The surface this nanobody covers is an exposed β-strand and the loop leading into it, on a cupin domain-containing protein from Agromyces. The patch is mostly acidic, and its backbone is available for hydrogen bonding.

Target sequence: MSSRFQIIATDEAHLREVMPCEDGEVRSRRVFALDGVSLVLISLGRGAVMRDHTARAPILIRGVSGRSVVTIGDERVDLAVGALVQLDAGVPHAVEAIGPAQLLLTVLGSARAHTREVGRKHGDAEASDAEASVAEAPATEASTAPADAR

Starting nanobody: QVQLVESGGGSVQAGGSLRLSCAASGYSVNRYVIGWFRQAPGKEREGVAALLPSSGRTYYADSVKGRFTVSLDNAKNTVYLQMNSLKPEDTALYYCAALEGPILLSLRPERYDYWGQGTQVTVSA

The predicted pose of the binder on its target:
């Protein structure tokens, strides 16, 4: 019986097999969460699009399989296998799969930044975004609408 | 440090075509994202197209989509800009530029590290 560690995936192929995806489909699954850090596996079918996403915490996006493009404003990142990009909290982005692709999203929730200071008024709408990042599983596991472009 | 030299500029009537070349020396273009930019008199330099040689992906300004095509000749370490259906609004000094970090397709001039001296394109009505 193992303690003090866990194996989240054995290799890239394992991650690909865990969550297959139809053309145009987007699926996500949180595969790890501990102490404010989450790992979310995202599978995109050919031509799938994830529009207008924003995380309330800083994130890392790594290409696991296939190829996709991350759009940030008027700039684009080619996310091939092994590519890694970091986005600050609140940065809007979109992802489009070229062919079937998987991404691994690391959400860097701020354990030290969890502070609700006395005297903070209504104005801090982002007060708990790092902690309230939809790291809660229920809302993030369902597949999205068909990923067809509008 | 890569050095870039543009060529192929000239004068053409509206509706015509030109092909620009960006010859790179010193380093392979595959180490960079290659962008094409242009500057008309009295205007700011603007992005036209970008190519990521490692994947073949391209990104075009809306104003040139469908008319301009970027391509690569690895053997000559040269990137081309094929410009078709030219309009007077395309008149400008055209530059190629190289950005280190070969995964960011950007049309923002301030991202780019190395620049050529430019080649003039003039499109008459």
């Amino acid at each position: 019986m193992s303690s003090r560690f866990q194996i989240i995936a054995t290799d890239e192929a394992h991650l690909r097999e865990v969550m297959p995806c139809e053309d145009g489909e987007v699926r996500s699954r949180r595969v790890f969460a501990l102490d404010g850090v989450s790992l979310v596996l995202i599978s995109l079918g050919r031509g799938a699009v994830m529009r207008d996403h924003t995380a309330r915490a800083p994130i890392l996006i790594r290409g696991v399989s296939g190829r996709s493009v991350v759009t940030i404003g008027d700039e684009r990142v080619d996310l091939a296998v092994g590519a890694l990009v970091q986005l600050d909290a609140g940065v809007p982005h979109a992802v489009e799969a070229i062919g079937p692709a998987q991404l691994l999203l690391t959400v860097l929730g701020s354990a030290r930044a969890h502070t609700r200071e006395v005297g903070r008024k209504h104005g801090d709408a982002e007060a708990s975004d790092a902690e309230a990042s939809v790291a809660e599983a229920p809302a993030t596991e369902a597949s999205t609408a068909p990923a067809d472009a509008r | 440090q890569v050095q870039l030299v543009e060529s192929g500029g000239g004068s053409v009537q509206a509706g015509g075509s030109l092909r620009l070349s960006c010859a790179a020396s010193g380093y392979s273009v595959n180490r960079y994202v290659i962008g094409w930019f242009r500057q008309a008199p009295g205007k700011e330099r603007e992005g036209v197209a970008a190519l990521l040689p490692s994947s073949g992906r391209t990104y075009y300004a809306d104003s040139v989509k469908g008319r301009f095509t970027v391509s690569l000749d690895n053997a000559k370490n040269t990137v081309y800009l094929q410009m078709n259906s030219l309009k007077p609004e395309d008149t400008a000094l055209y530059y190629c530029a190289a950005l280190e970090g070969p995964i960011l397709l950007s049309l923002r001039p301030e991202r780019y590290d190395y620049w050529g001296q430019g080649t003039q394109v003039t499109v008459s009505a």

The structures and binding effects described here, however plausible, are computed rather than measured. Numbering is sequential along each chain and follows no antibody scheme.

In the binder's CDR3, I103 and L105 pair backbone to backbone with target D78 and R76. Binder S106 hydrogen-bonds to target E75, while R111 forms a salt bridge with E75, and R108 with both E75 and D74. In CDR2, L52, S55 and R57 gather around target D78, and Y59 lies against target D74 and R76. This nanobody is the initial working design, and each mutant is built on whichever design holds that role.

Next to the working design, the L52→R + L104→V mutant is predicted to bind worse. Binder L52 rests against target D78, and L104 grazes target E75, R76 and V77. The mutant cannot be placed reliably, so any arginine-aspartate pairing is speculation, and neither substitution can be blamed alone.

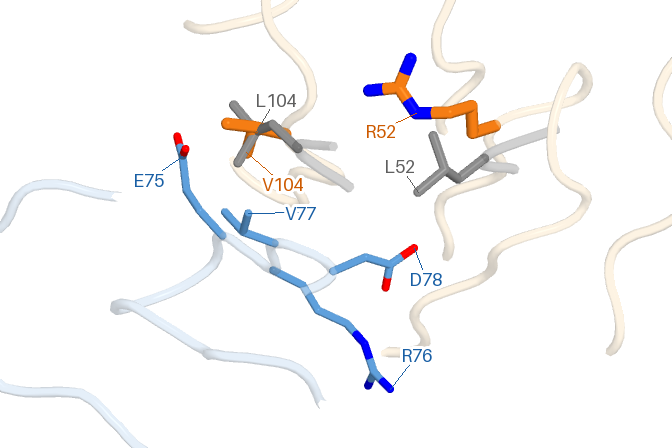
L52→R and L104→V near target E75, R76, V77 and D78, with old side chains gray, new ones orange and target residues blue. The close-ups each come from a single predicted structure, whose polar contacts are dashed; the text counts only contacts that most of the models share.

In terms of predicted binding, L52→V + L104→F + R111→I is a step backward. It shortens the side chain against target D78, adds a ring beside the strand and removes a salt bridge to target E75. Any of these could cost something, but no dependable pose shows which.

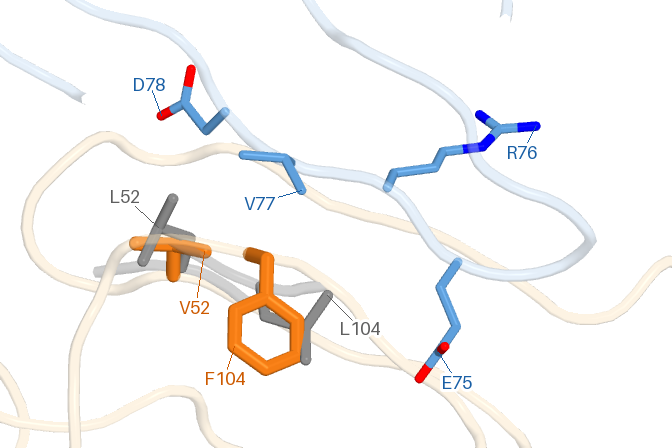
L52→V and L104→F laid onto the earlier pose, beside target E75 to D78.

If R108→N goes ahead, the working design is expected to remain the better binder. Arginine reaches both target D74 and E75, whereas asparagine is shorter and neutral. The mutant's placement is uncertain, but lost charge pairing is the likely cause.

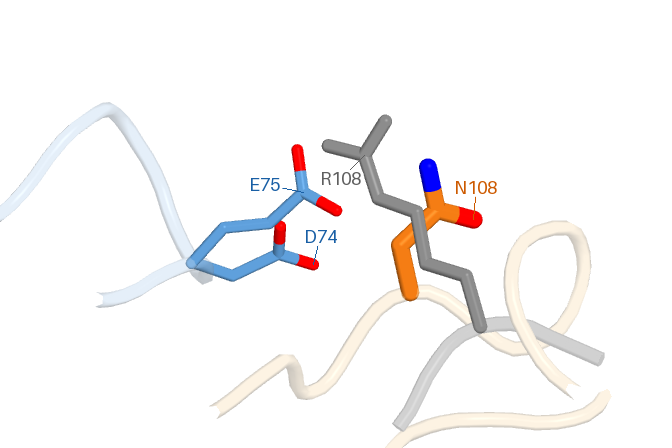
R108→N beside target D74 and E75.

Predicted affinity after V33→S improves. Neither side chain at this CDR1 position holds a lasting contact with the target, and binder Y59 even loses its hydrogen bond to the target D74 backbone. The contacts do not explain the gain. S33 joins the working design.

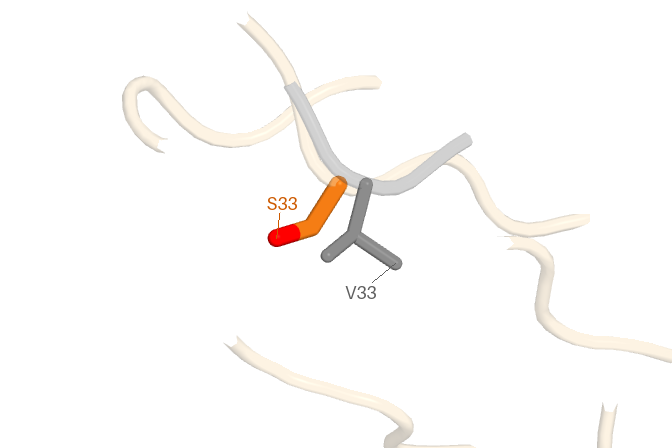
V33→S, with the old binder laid onto the new pose and no target residue close enough to draw.

The S55→D + L104→Y + R108→S mutant is modelled as a far weaker binder than the working design. Binder S55, now only brushing target D78, becomes an acid beside an acid. Position 104 grows bulkier, and position 108 gives up its salt bridges. Two unfavorable charge changes could explain the drop, although no reliable pose confirms it.

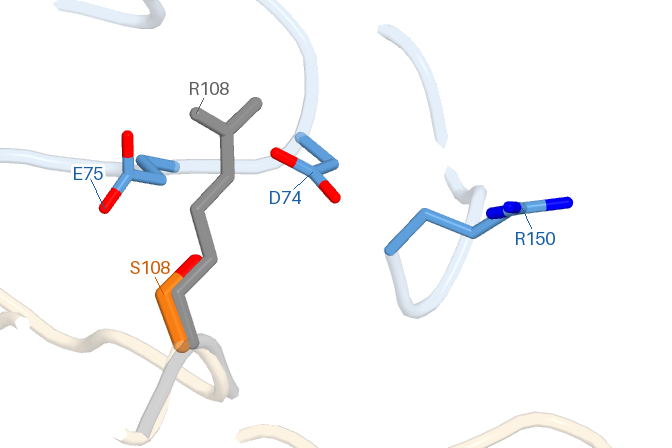
R108→S laid onto the earlier pose, with target D74, E75 and R150.

Next to the working design, Y32→F + T58→P + G101→V is predicted to bind better. None of these positions steadily touches the target, before or after. Elsewhere, binder S55 and Y59 regain hydrogen bonds to target D78 and the D74 backbone, and binder R57 settles against target I98. The loops may be better positioned, but no single substitution can be credited. All three are carried forward.

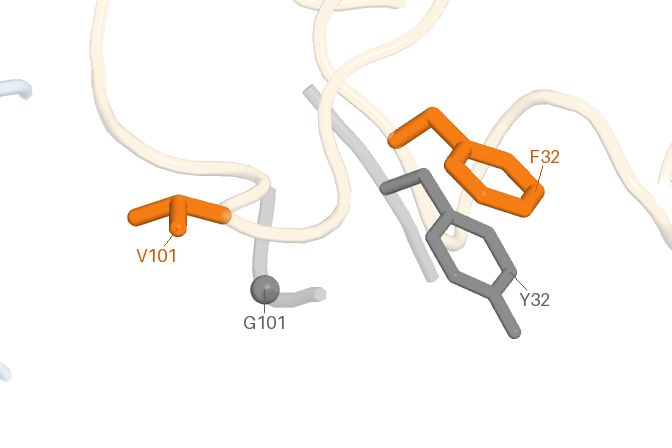
Y32→F and G101→V, with no target residue near enough to show.

In terms of computed binding, N30→S is neither a clear gain nor a loss. Neither asparagine nor serine at this CDR1 position keeps contact with the target, which fits the result. The working design retains N30.

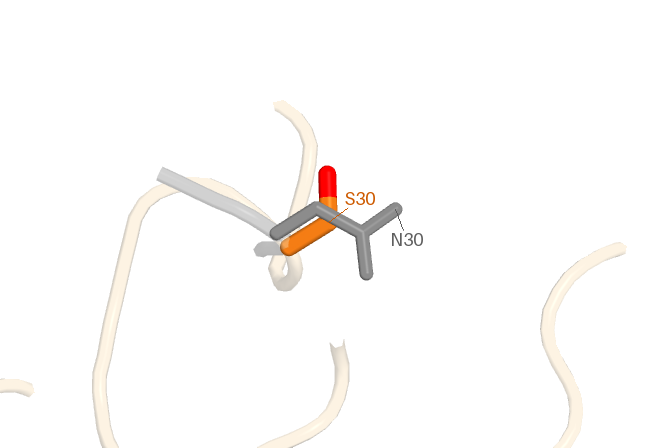
N30→S, with no target residue within drawing range.

If L52→F + S106→G goes ahead, the working design is expected to be much the better binder. A ring may crowd the place where binder L52 meets target D78, and glycine lacks the hydroxyl that S106 offers target E75. Without a trustworthy pose, both explanations remain inferences.

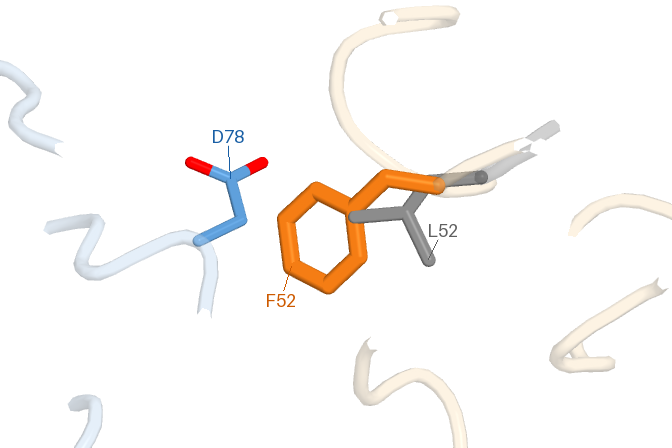
L52→F laid onto the earlier pose, beside target D78.

Predicted affinity after S55→V + L104→I is reduced. Valine cannot make serine's hydrogen bond to target D78 and merely skims target R67 and D78. Isoleucine at 104 still grazes target R76 and V77 but no longer E75. Either loss could contribute.

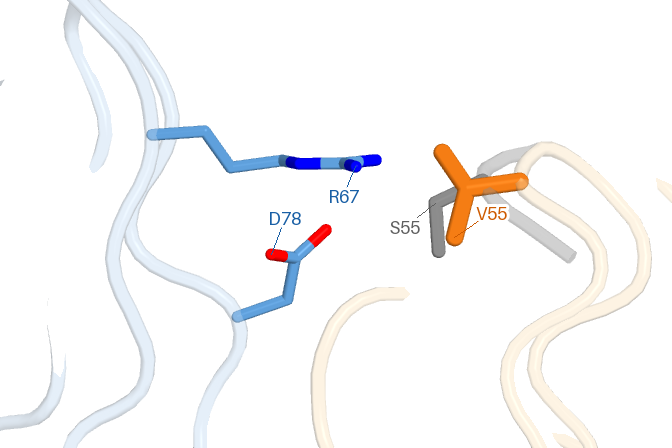
S55→V near target R67 and D78.

The L52→I mutant is about the same as the working design in predicted binding. Both isomers rest against target D78, suggesting that this contact tolerates different branching at the same size. L52 stays.

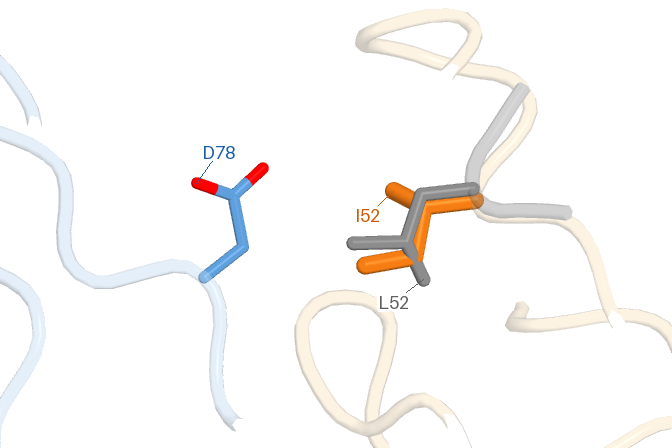
L52→I beside target D78.

Next to the working design, R57→S + D113→N is predicted to bind better. Binder R57 lies against target V69 and I98 but brings its positive charge close to target R67. Serine gives up that packing and hydrogen-bonds to R67, while binder position 113 has no lasting target contact in either form. Trading repulsion for a hydrogen bond is a plausible explanation, although the substitutions are not tested apart. Both enter the working design.

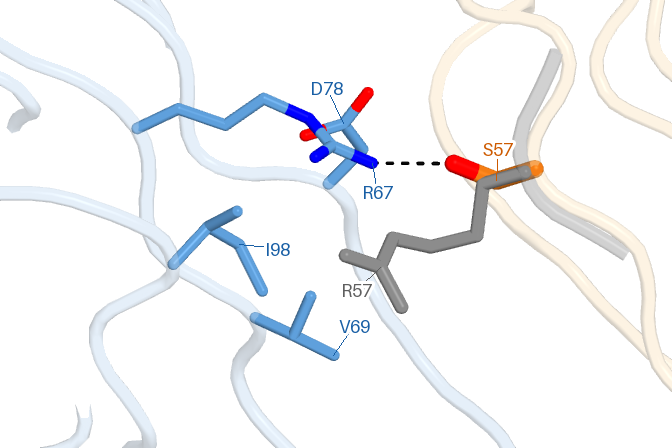
R57→S among target R67, V69, D78 and I98.

In terms of predicted binding, L104→V is a step backward. The shorter side chain loses its light touch on target E75, and binder S55 loses its hydrogen bond to target D78. A residue with only marginal contacts may thus help seat the rest of the interface.

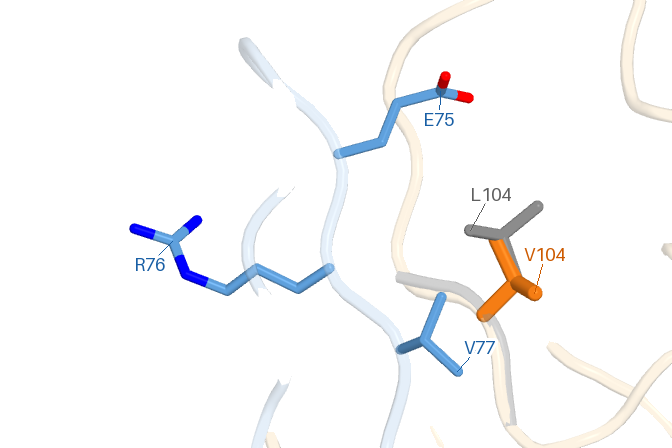
L104→V beside target E75, R76 and V77.

If R108→S goes ahead, the working design is expected to stay the stronger binder. The salt bridges to target D74 and E75 disappear, and serine scarcely reaches E75. Together with the asparagine result, this suggests that the acidic pair needs a long, positive partner.

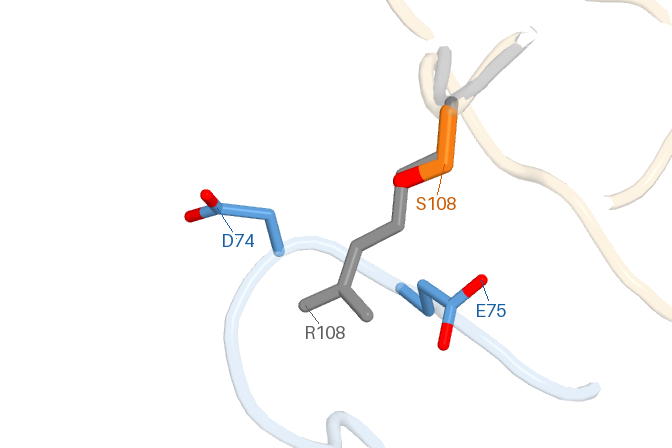
R108→S near target D74 and E75.

Computed affinity after Y59→F + I103→V + R108→F is greatly reduced. Binder F59 still lies against target D74 and R76 but lacks the hydroxyl that bonds to the D74 backbone. F108 contacts the target's acidic pair without salt bridges. V103 preserves isoleucine's contacts, and binder L105 gains packing against target R76. Packing apparently cannot replace the polar interactions, though each substitution's share is unknown.

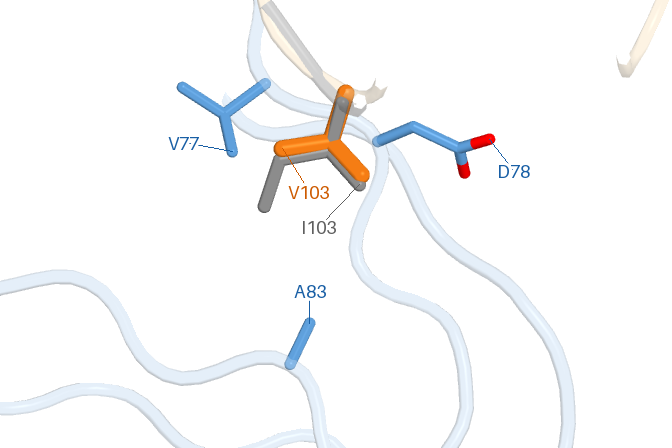
I103→V near target V77, D78 and A83.

The I103→L mutant is modelled as a weaker binder than the working design. Leucine keeps the backbone hydrogen bond to target D78 and the contact with target V77, but stops packing against D78. Since the two side chains are the same size, shape probably matters here.

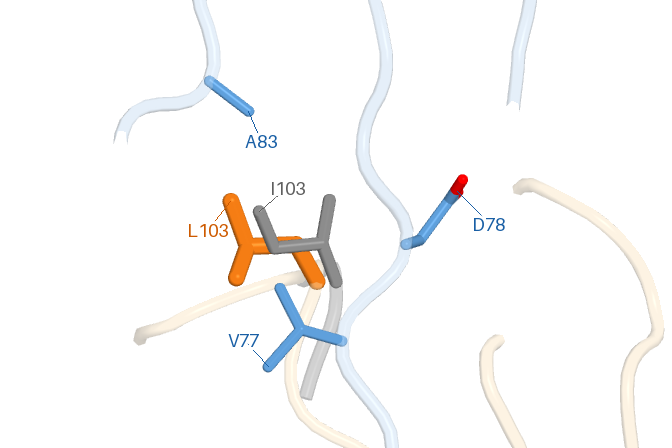
I103→L with target V77, D78 and A83, the old binder laid onto the new pose.

Next to the working design, S57→T + Y59→N + I103→M is predicted to bind worse. Binder T57 hydrogen-bonds to target D78 instead of R67. N59 keeps the bond to the target D74 backbone but loses packing on that residue, and M103 exchanges packing on target D78 for A83. Binder P58 gains a backbone hydrogen bond to target R76, while L104 and L105 settle against target E75 and R76. These additions seem not to repay the losses.

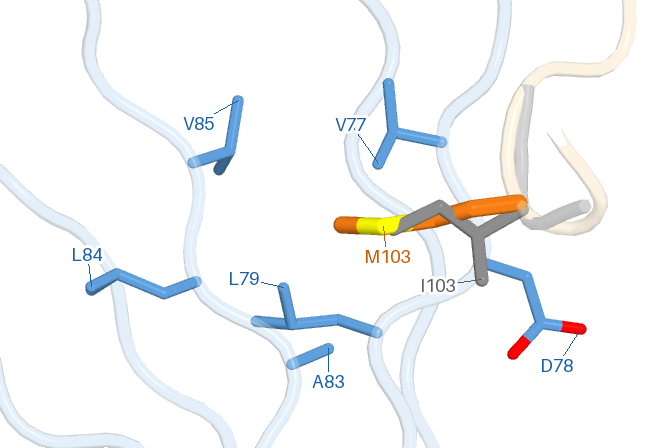
I103→M among target V77, D78, L79, A83, L84 and V85.

In terms of predicted binding, S55→I + L99→R + P102→S is a large step backward. Isoleucine cannot supply serine's hydrogen bond to target D78. Binder L99 and P102 have no steady target contact, but replacing them could reshape CDR3. No credible pose emerges, so the cause stays unresolved.

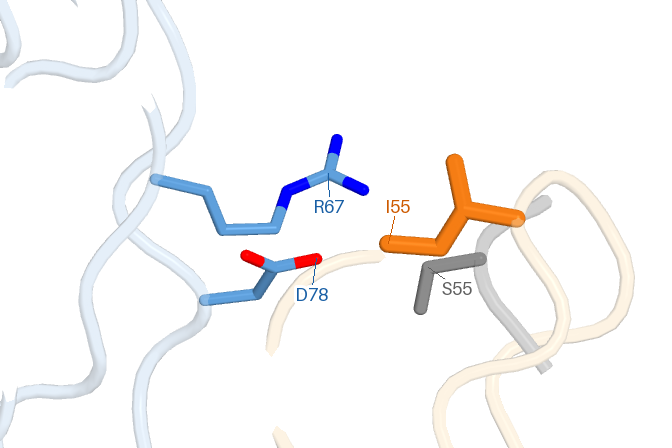
S55→I near target R67 and D78.

The best design overall carries Y32→F + V33→S + R57→S + T58→P + G101→V + D113→N. It is predicted to bind far better than the starting nanobody, with moderate confidence in its modelled interface.

Final sequence: QVQLVESGGGSVQAGGSLRLSCAASGYSVNRFSIGWFRQAPGKEREGVAALLPSSGSPYYADSVKGRFTVSLDNAKNTVYLQMNSLKPEDTALYYCAALEVPILLSLRPERYNYWGQGTQVTVSA

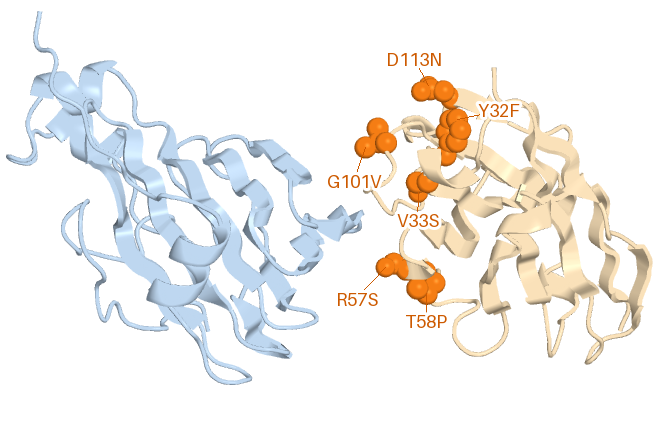
The whole final complex, with the target pale blue, the binder pale orange and the substituted side chains as orange spheres.

The predictions favor a binder that pairs with the target strand through the backbone of positions 103 and 105, with isoleucine at 103 and leucine at 104. Target D74 and E75 call for arginine at binder position 108. Binder S106 and R111 also engage E75, and the Y59 hydroxyl meets the D74 backbone, although these three are tested only in combinations. Around target D78, the favored arrangement is leucine or isoleucine at 52 and serine at 55, with a small neutral hydrogen-bonding residue at 57 facing target R67. Positions without direct contact, such as 33, can matter too. The models argue against removing positive charge opposite the acidic pair, placing like charges together, and trading hydrogen bonds or salt bridges for hydrophobic bulk.